# Designing a minibinder against an ArnR1-like winged helix-turn-helix protein

The target is an ArnR1-like winged helix-turn-helix domain-containing protein from a Thermoprotei archaeon.

Target sequence: MFMGNKVEESYKRFERYRALTYRFFRAYGALNILMLLELLGPASLLSEVARYTKGGAGLRLLEELGLVKRFKADRTEVVMLTDKGSRVARLLIQACDVILEGDRDG

Starting minibinder: SDEDVRDWTDADFRRYYRRLSPADRREISRLAHGLARIVNPEEARAFYSPDGSDEDDVAAAVQALKERDRDLFRVVFDRLKELAEAAQ

Every structure and binding outcome here is a computational prediction, not a measurement.

## Variant 1: R70P

The starting design serves as the reference, the best design so far. Its Arg70, in helix 6, has no stable contact with the target.

R70P is predicted to leave binding essentially unchanged, and the reference stays. Pro70 makes no lasting contact either. Proline often disrupts helices, but this position outside the interface appears to tolerate it.

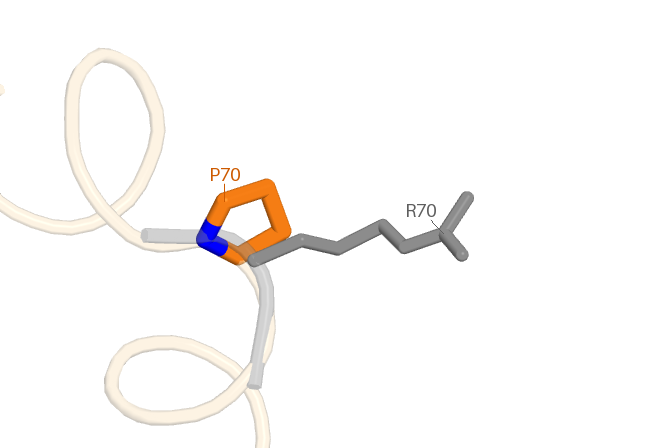
R70P, with the old side chain in gray and the new one in orange; target residues, blue in these close-ups, are too distant to appear here. Throughout, dashed lines are the polar contacts of just the one model drawn; the text counts only contacts that most of the models share.

## Variant 2: E27D, L35M, I38Q

All three positions lie in binder helix 3. Glu27 forms a salt bridge with target Lys69 and rests against target Phe71. Leu35 lies against the target's Ala43 and Val78, and Ile38 against its Ser44.

The calculation strongly disfavors this variant, and it is dropped. Asp27 keeps the salt bridge but trades target Phe71 for Met80 and sits near the target's Asp83, a like charge. Met35 adds contact with target Ser44, while Gln38 hydrogen-bonds to that serine and reaches target Leu45. Charge repulsion and lost aromatic packing may outweigh these additions, although no mutation can be singled out.

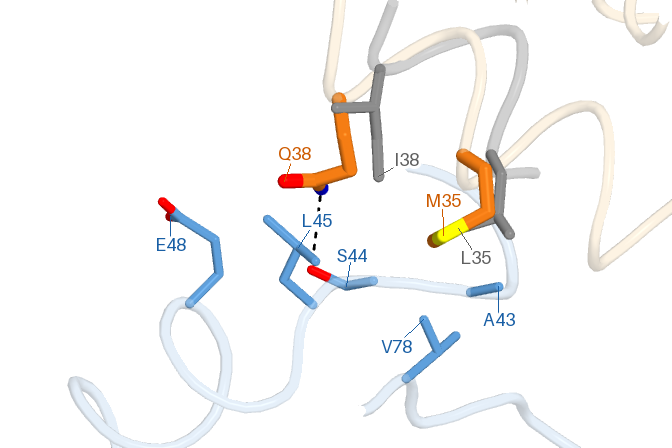
L35M and I38Q beside target Ala43, Ser44, Leu45, Glu48 and Val78.

## Variant 3: E27F, R30D, R74Q

Binder Glu27 engages target Lys69 and Phe71, and Arg74, in helix 6, leans on target Ala73. Arg30, in helix 3, lies against the target's Pro42 and Met80, forms a salt bridge with its Asp83, and hydrogen-bonds to its Ser86 and the backbone of its Leu81 and Thr82.

This combination is far less likely to bind, by the model, and is discarded. No reliable bound structure emerges, so the new contacts are unknown. R30D is a plausible culprit, putting a short acid where a long base paired with target Asp83, but E27F also removes a salt bridge.

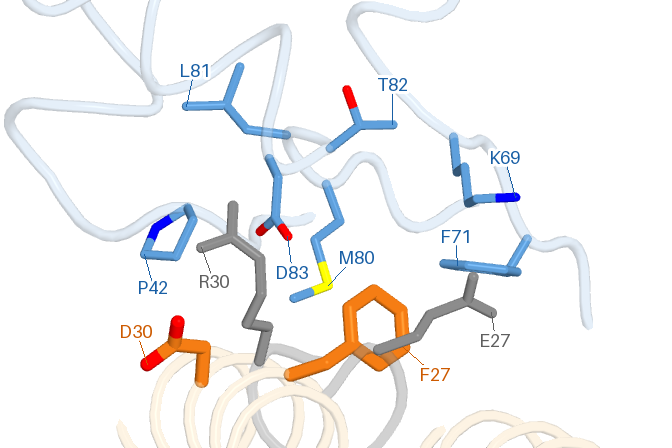
R30D and E27F with target Pro42, Lys69, Phe71, Met80, Leu81, Thr82 and Asp83.

## Variant 4: R26Q, L31V, D71T

In binder helix 3, Arg26 forms a salt bridge with target Asp83, and Leu31 nestles against target Phe71 and Met80. Binder Asp71, in helix 6, only grazes target Thr76.

The variant is predicted to bind much worse, so the reference stands. The model cannot place it with confidence. Glutamine lacks arginine's charge, and valine is shorter than leucine and less suited to a helix; either could matter, but their effects are not separated.

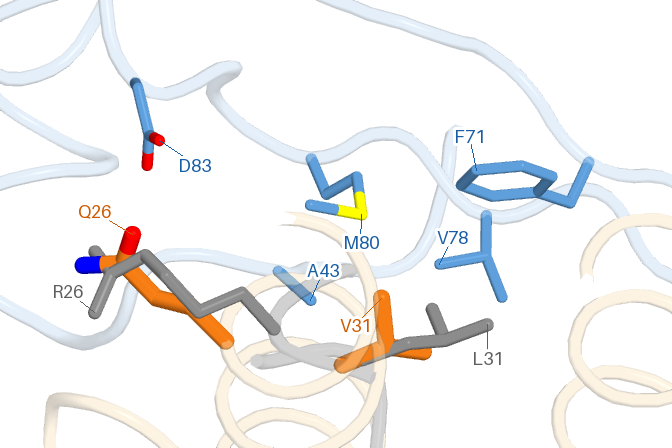
L31V and R26Q near target Ala43, Phe71, Val78, Met80 and Asp83.

## Variant 5: L31F, L35R, L72H

Binder Leu31 meets target Phe71 and Met80, and Leu35 meets target Ala43 and Val78. Binder Leu72, in helix 6, brushes the target's Leu45, Thr76 and Val78.

These mutations are expected to reduce affinity sharply and are not kept. The bound arrangement is too uncertain to interpret. Together they bring extra bulk and polarity to a largely nonpolar surface, which may prevent a close fit.

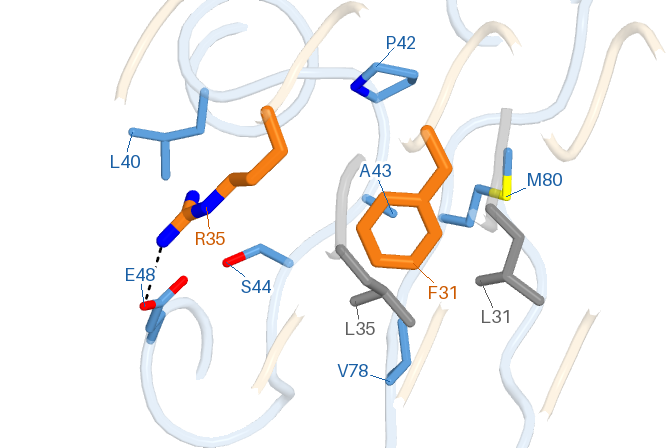
L31F and L35R amid target Leu40, Pro42, Ala43, Ser44, Glu48, Val78 and Met80.

## Variant 6: L35A

Only binder Leu35 changes, the helix 3 residue that sits against Ala43 and Val78 on the target's strands.

The calculation favors L35A, which becomes the new reference. Ala35 makes only slight contact with target Ala43, but binder Ile38 now settles against that residue, and binder Asp71 against target Thr76. Trimming the side chain probably lets its neighbors approach more closely, while alanine still supports the helix. This fits the poor predictions for variants with bulky methionine or arginine here, though those carried other mutations too.

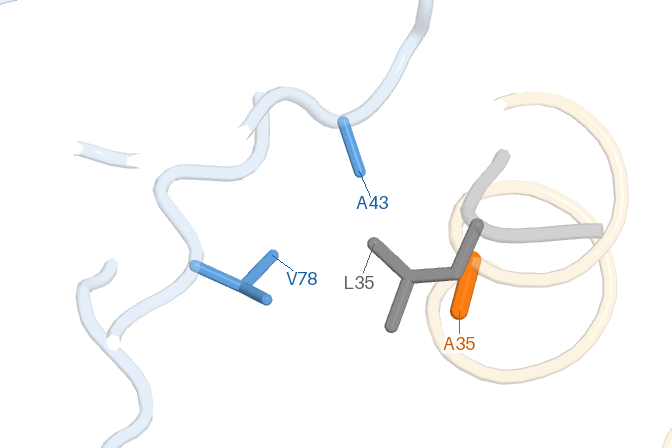
L35A opposite target Ala43 and Val78.

## Variant 7: E27T, R37H, D71R

In the reference, binder Glu27 contacts target Lys69 and Phe71, and binder Asp71 contacts target Thr76. Arg37, in helix 3, hydrogen-bonds to the backbone of target Gly41.

The set is predicted to destabilize the complex and is left behind. Thr27 keeps the contact with target Phe71 but has no salt bridge, His37 makes no persistent contact, and Arg71 still touches target Thr76. Binder Arg30 also loses its hydrogen bond to target Ser86. The combined loss of polar interactions is the likely cost.

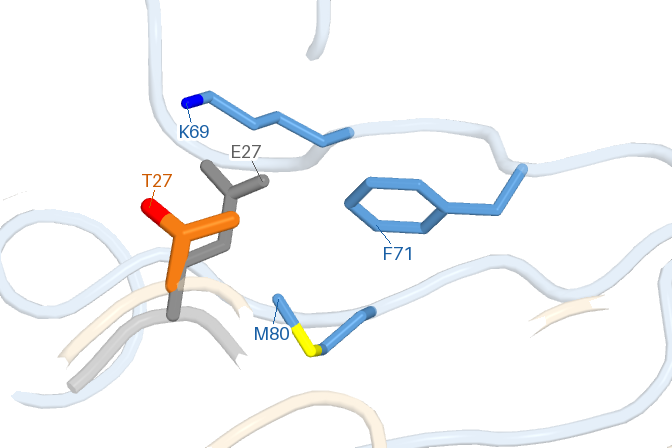
E27T facing target Lys69, Phe71 and Met80.

## Variant 8: R26Q, E27P, I38L

Along binder helix 3, Arg26 pairs with target Asp83, Glu27 engages target Lys69 and Phe71, and Ile38 rests on target Ala43 and Ser44.

By the model, binding becomes much less likely, and the variant is rejected. It yields no trustworthy complex. Both salt-bridging side chains are gone, and proline could distort a helix that faces the target. The effect of I38L itself cannot be read.

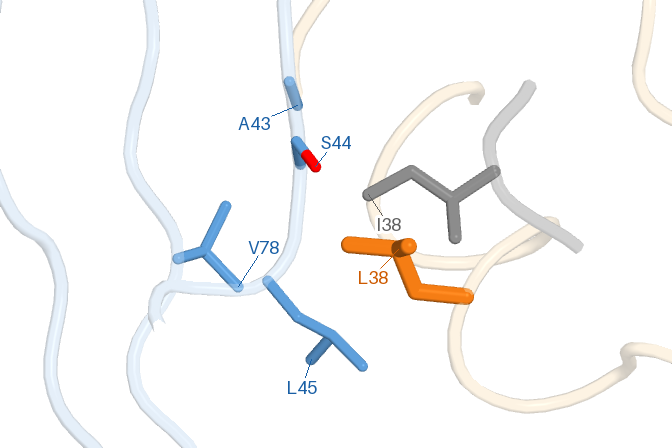
I38L next to target Ala43, Ser44, Leu45 and Val78.

## Variant 9: Y16L

Binder Tyr16 sits in helix 2 and has no sustained contact with the target.

The calculation is about neutral toward Y16L, so the reference is retained. Leu16 also stays clear of the target, and presumably serves the binder's fold about as well as tyrosine.

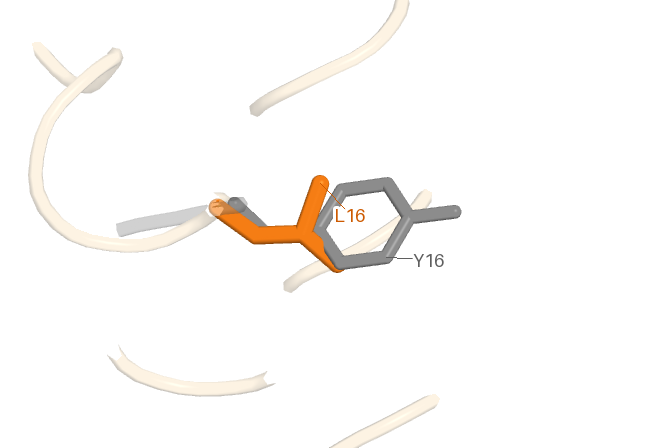
Y16L, with no target residue near enough to draw.

## Variant 10: E27Y

This time binder Glu27 changes alone. It pairs with target Lys69 and lies along target Phe71.

E27Y is predicted to destabilize the complex severely and is not adopted. No dependable binding mode is found. An aromatic ring might seem a good partner for target Phe71, but tyrosine gives up the negative charge and adds bulk. Crowding may compound the lost salt bridge, since variant 7, with a small uncharged threonine here, suffered less.

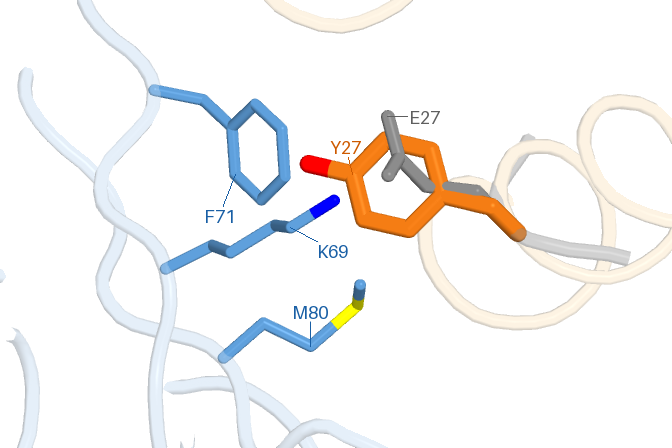
E27Y, laid onto the earlier design's pose, with target Lys69, Phe71 and Met80.

## Variant 11: R68G

Binder Arg68, in helix 5, does not engage the target in any lasting way.

Predicted affinity hardly moves, and the reference remains. Gly68 is likewise out of contact, and any flexibility it adds seems not to affect the modelled interface.

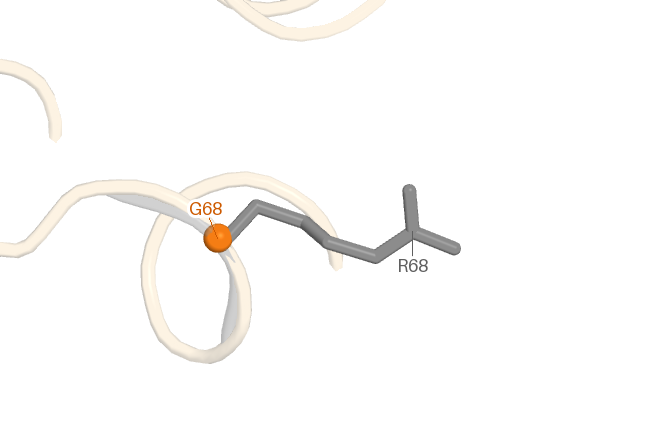
R68G, with the target too far away to be shown.

## Variant 12: L31F

Binder Leu31, the helix 3 residue tucked against target Phe71 and Met80, is now mutated by itself.

L31F is heavily disfavored by the calculation and is set aside. The model finds no convincing placement for the binder. Phenylalanine is also hydrophobic, so size or shape is the likely problem. With the poor showing of the valine-containing variant 4, this suggests a site closely fitted to leucine, though only phenylalanine is tested in isolation.

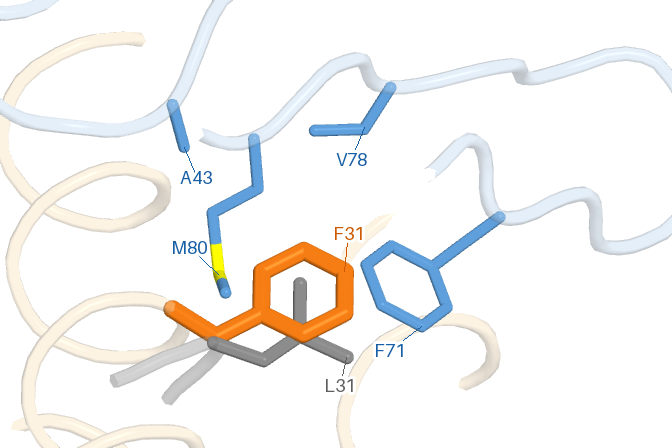
L31F among target Ala43, Phe71, Val78 and Met80.

## Variant 13: G34S

Binder Gly34, in helix 3, lightly touches the target's Pro42 and Ala43.

G34S is predicted to bind worse and is not carried forward. Ser34 presses against target Ala43, while binder Ile38 loses the contact it gained there with L35A. Even a small side chain seems to act as a spacer where the helix passes close to the target.

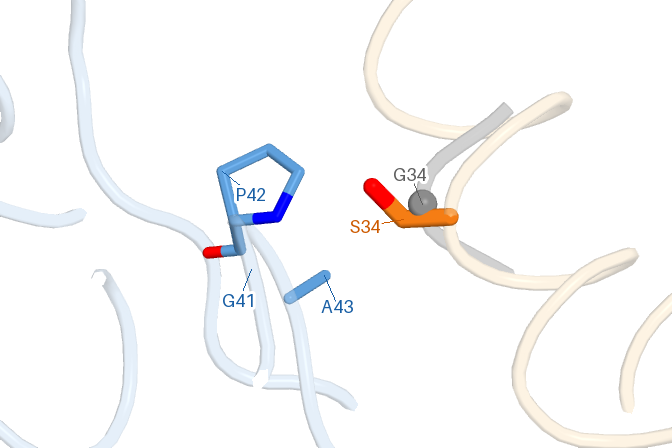
G34S alongside target Gly41, Pro42 and Ala43.

## Variant 14: F47L, Y48K, D56E

Binder Tyr48, in a loop, rests on target Pro42. Neither its neighbor Phe47 nor Asp56, in helix 5, holds a contact with the target.

The model finds this variant about as likely to bind as the reference, which stays in place. None of the new residues contacts the target consistently. The tyrosine's contact with target Pro42 therefore looks dispensable.

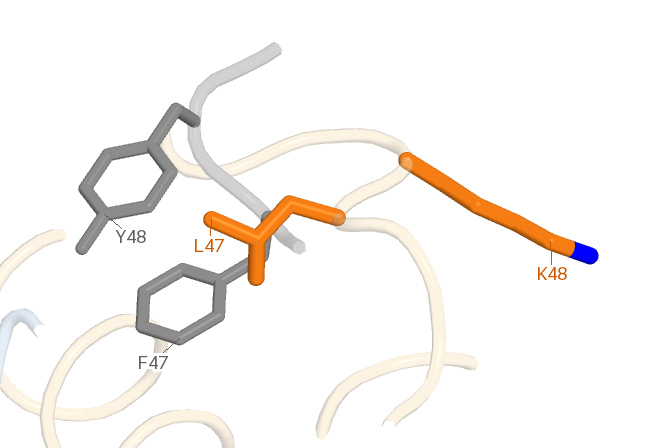
Y48K and F47L, with the old binder laid onto the new pose and no target residue close enough to draw.

## Variant 15: R26S, E27S, Y48S

Binder Arg26 and Glu27 form salt bridges with target Asp83 and Lys69, respectively. Glu27 also touches target Phe71, and binder Tyr48 touches target Pro42.

A large drop in affinity is expected, and the serines are not kept. The predicted complex is too unreliable to show new contacts. Since variant 14 tolerates the loss of Tyr48, suspicion falls mainly on positions 26 and 27, where serine has neither the charge nor the reach of the originals.

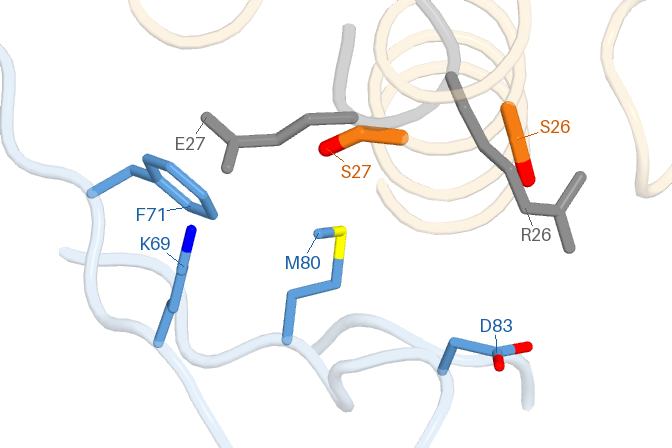
E27S and R26S across from target Lys69, Phe71, Met80 and Asp83.

## Variant 16: R37Y

Binder Arg37, in helix 3, donates a hydrogen bond to the backbone of Gly41 in a target loop.

The calculation disfavors R37Y, leaving the reference as it is. Tyr37 lies against target Leu40 and hydrogen-bonds to its backbone. However, binder Arg30 loses its bond to target Ser86, and binder Ile38 loses contact with target Ala43. Accommodating the ring may shift the helix. The Ser86 bond also disappears in variant 7, with histidine here, hinting that arginine helps keep the helix seated.

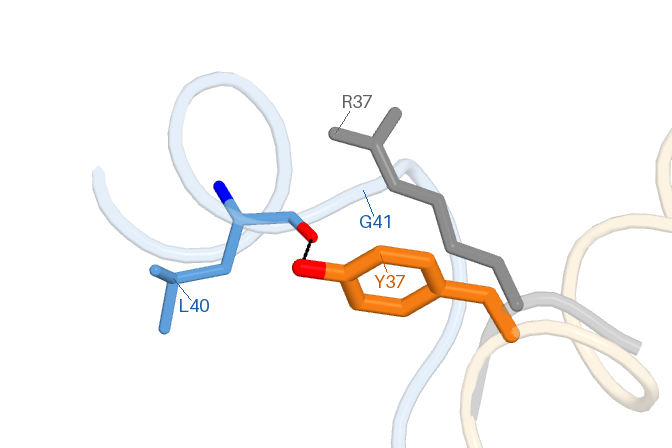
R37Y beside target Leu40 and Gly41.

## Variant 17: D7R, R74K, D78N

Binder Asp7, in helix 1, has no regular contact with the target. In helix 6, Arg74 rests on target Ala73, and Asp78 just grazes the same residue.

This variant is expected to enhance affinity and becomes the reference. Binder Lys74 forms a salt bridge with the target's Asp74, Asn78 skims target Lys72 and Ala73, and Arg7 remains out of contact. The new salt bridge is an appealing explanation, but removing two acids and adding a base also changes the binder's overall charge, and no variant separates these effects.

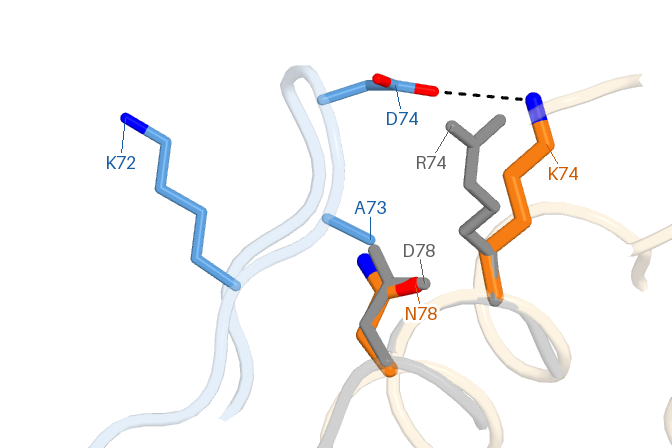
R74K and D78N near target Lys72, Ala73 and Asp74.

## The final design

Variant 17 is the best design overall, carrying D7R, L35A, R74K and D78N. It is predicted to bind far better than the starting design, with a confidently modelled interface.

Final minibinder: SDEDVRRWTDADFRRYYRRLSPADRREISRLAHGAARIVNPEEARAFYSPDGSDEDDVAAAVQALKERDRDLFKVVFNRLKELAEAAQ

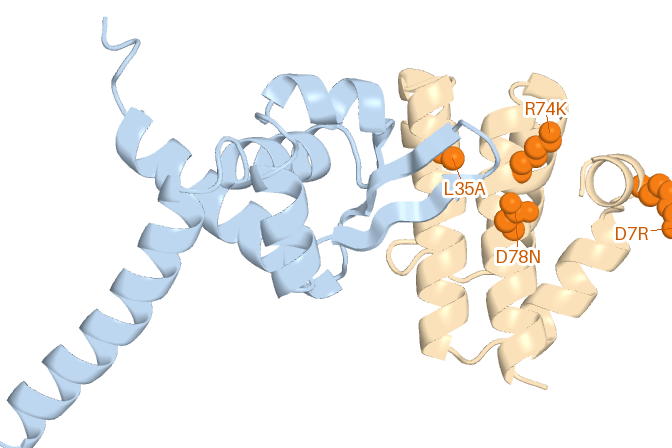
The final complex, with the target in pale blue, the binder in pale orange and side chains that differ from the start as orange spheres.

## What this target wants from a binder

The predictions favor an interface carried by binder helix 3, with charged residues around a snug nonpolar center. Arg26 and Arg30 pair with target Asp83, and Arg30 also hydrogen-bonds to the target's Ser86 and Leu81 backbone. Glu27 suits target Lys69 and Phe71, and every variant replacing it is disfavored. Leu31 fits against target Phe71 and Met80.

Farther along that helix, the calculation prefers glycine at 34 and alanine at 35, apparently leaving Ile38 room to reach the target's Ala43, Ser44 and Leu45. Arginine is preferred at 37, where it bonds to the target's backbone.

Binder helix 6 supplies nonpolar Val75 against target Phe71, Ala73, Thr76 and Val78, and Lys74 opposite target Asp74, although that lysine is favored only as part of a group. Like charges remain close between binder Arg79 and target Lys69, and between binder Asp2 and target Asp74; relieving them is untested.

The predictions argue against aromatic rings at binder positions 27, 31 and 37, added bulk at 34 or 35, and stripping the charges from helix 3. The substitutions tried at 16, 47, 48, 56, 68 and 70 make little predicted difference. A new contact is worth judging by what happens to its neighbors, since on this target it can come at the expense of the overall fit.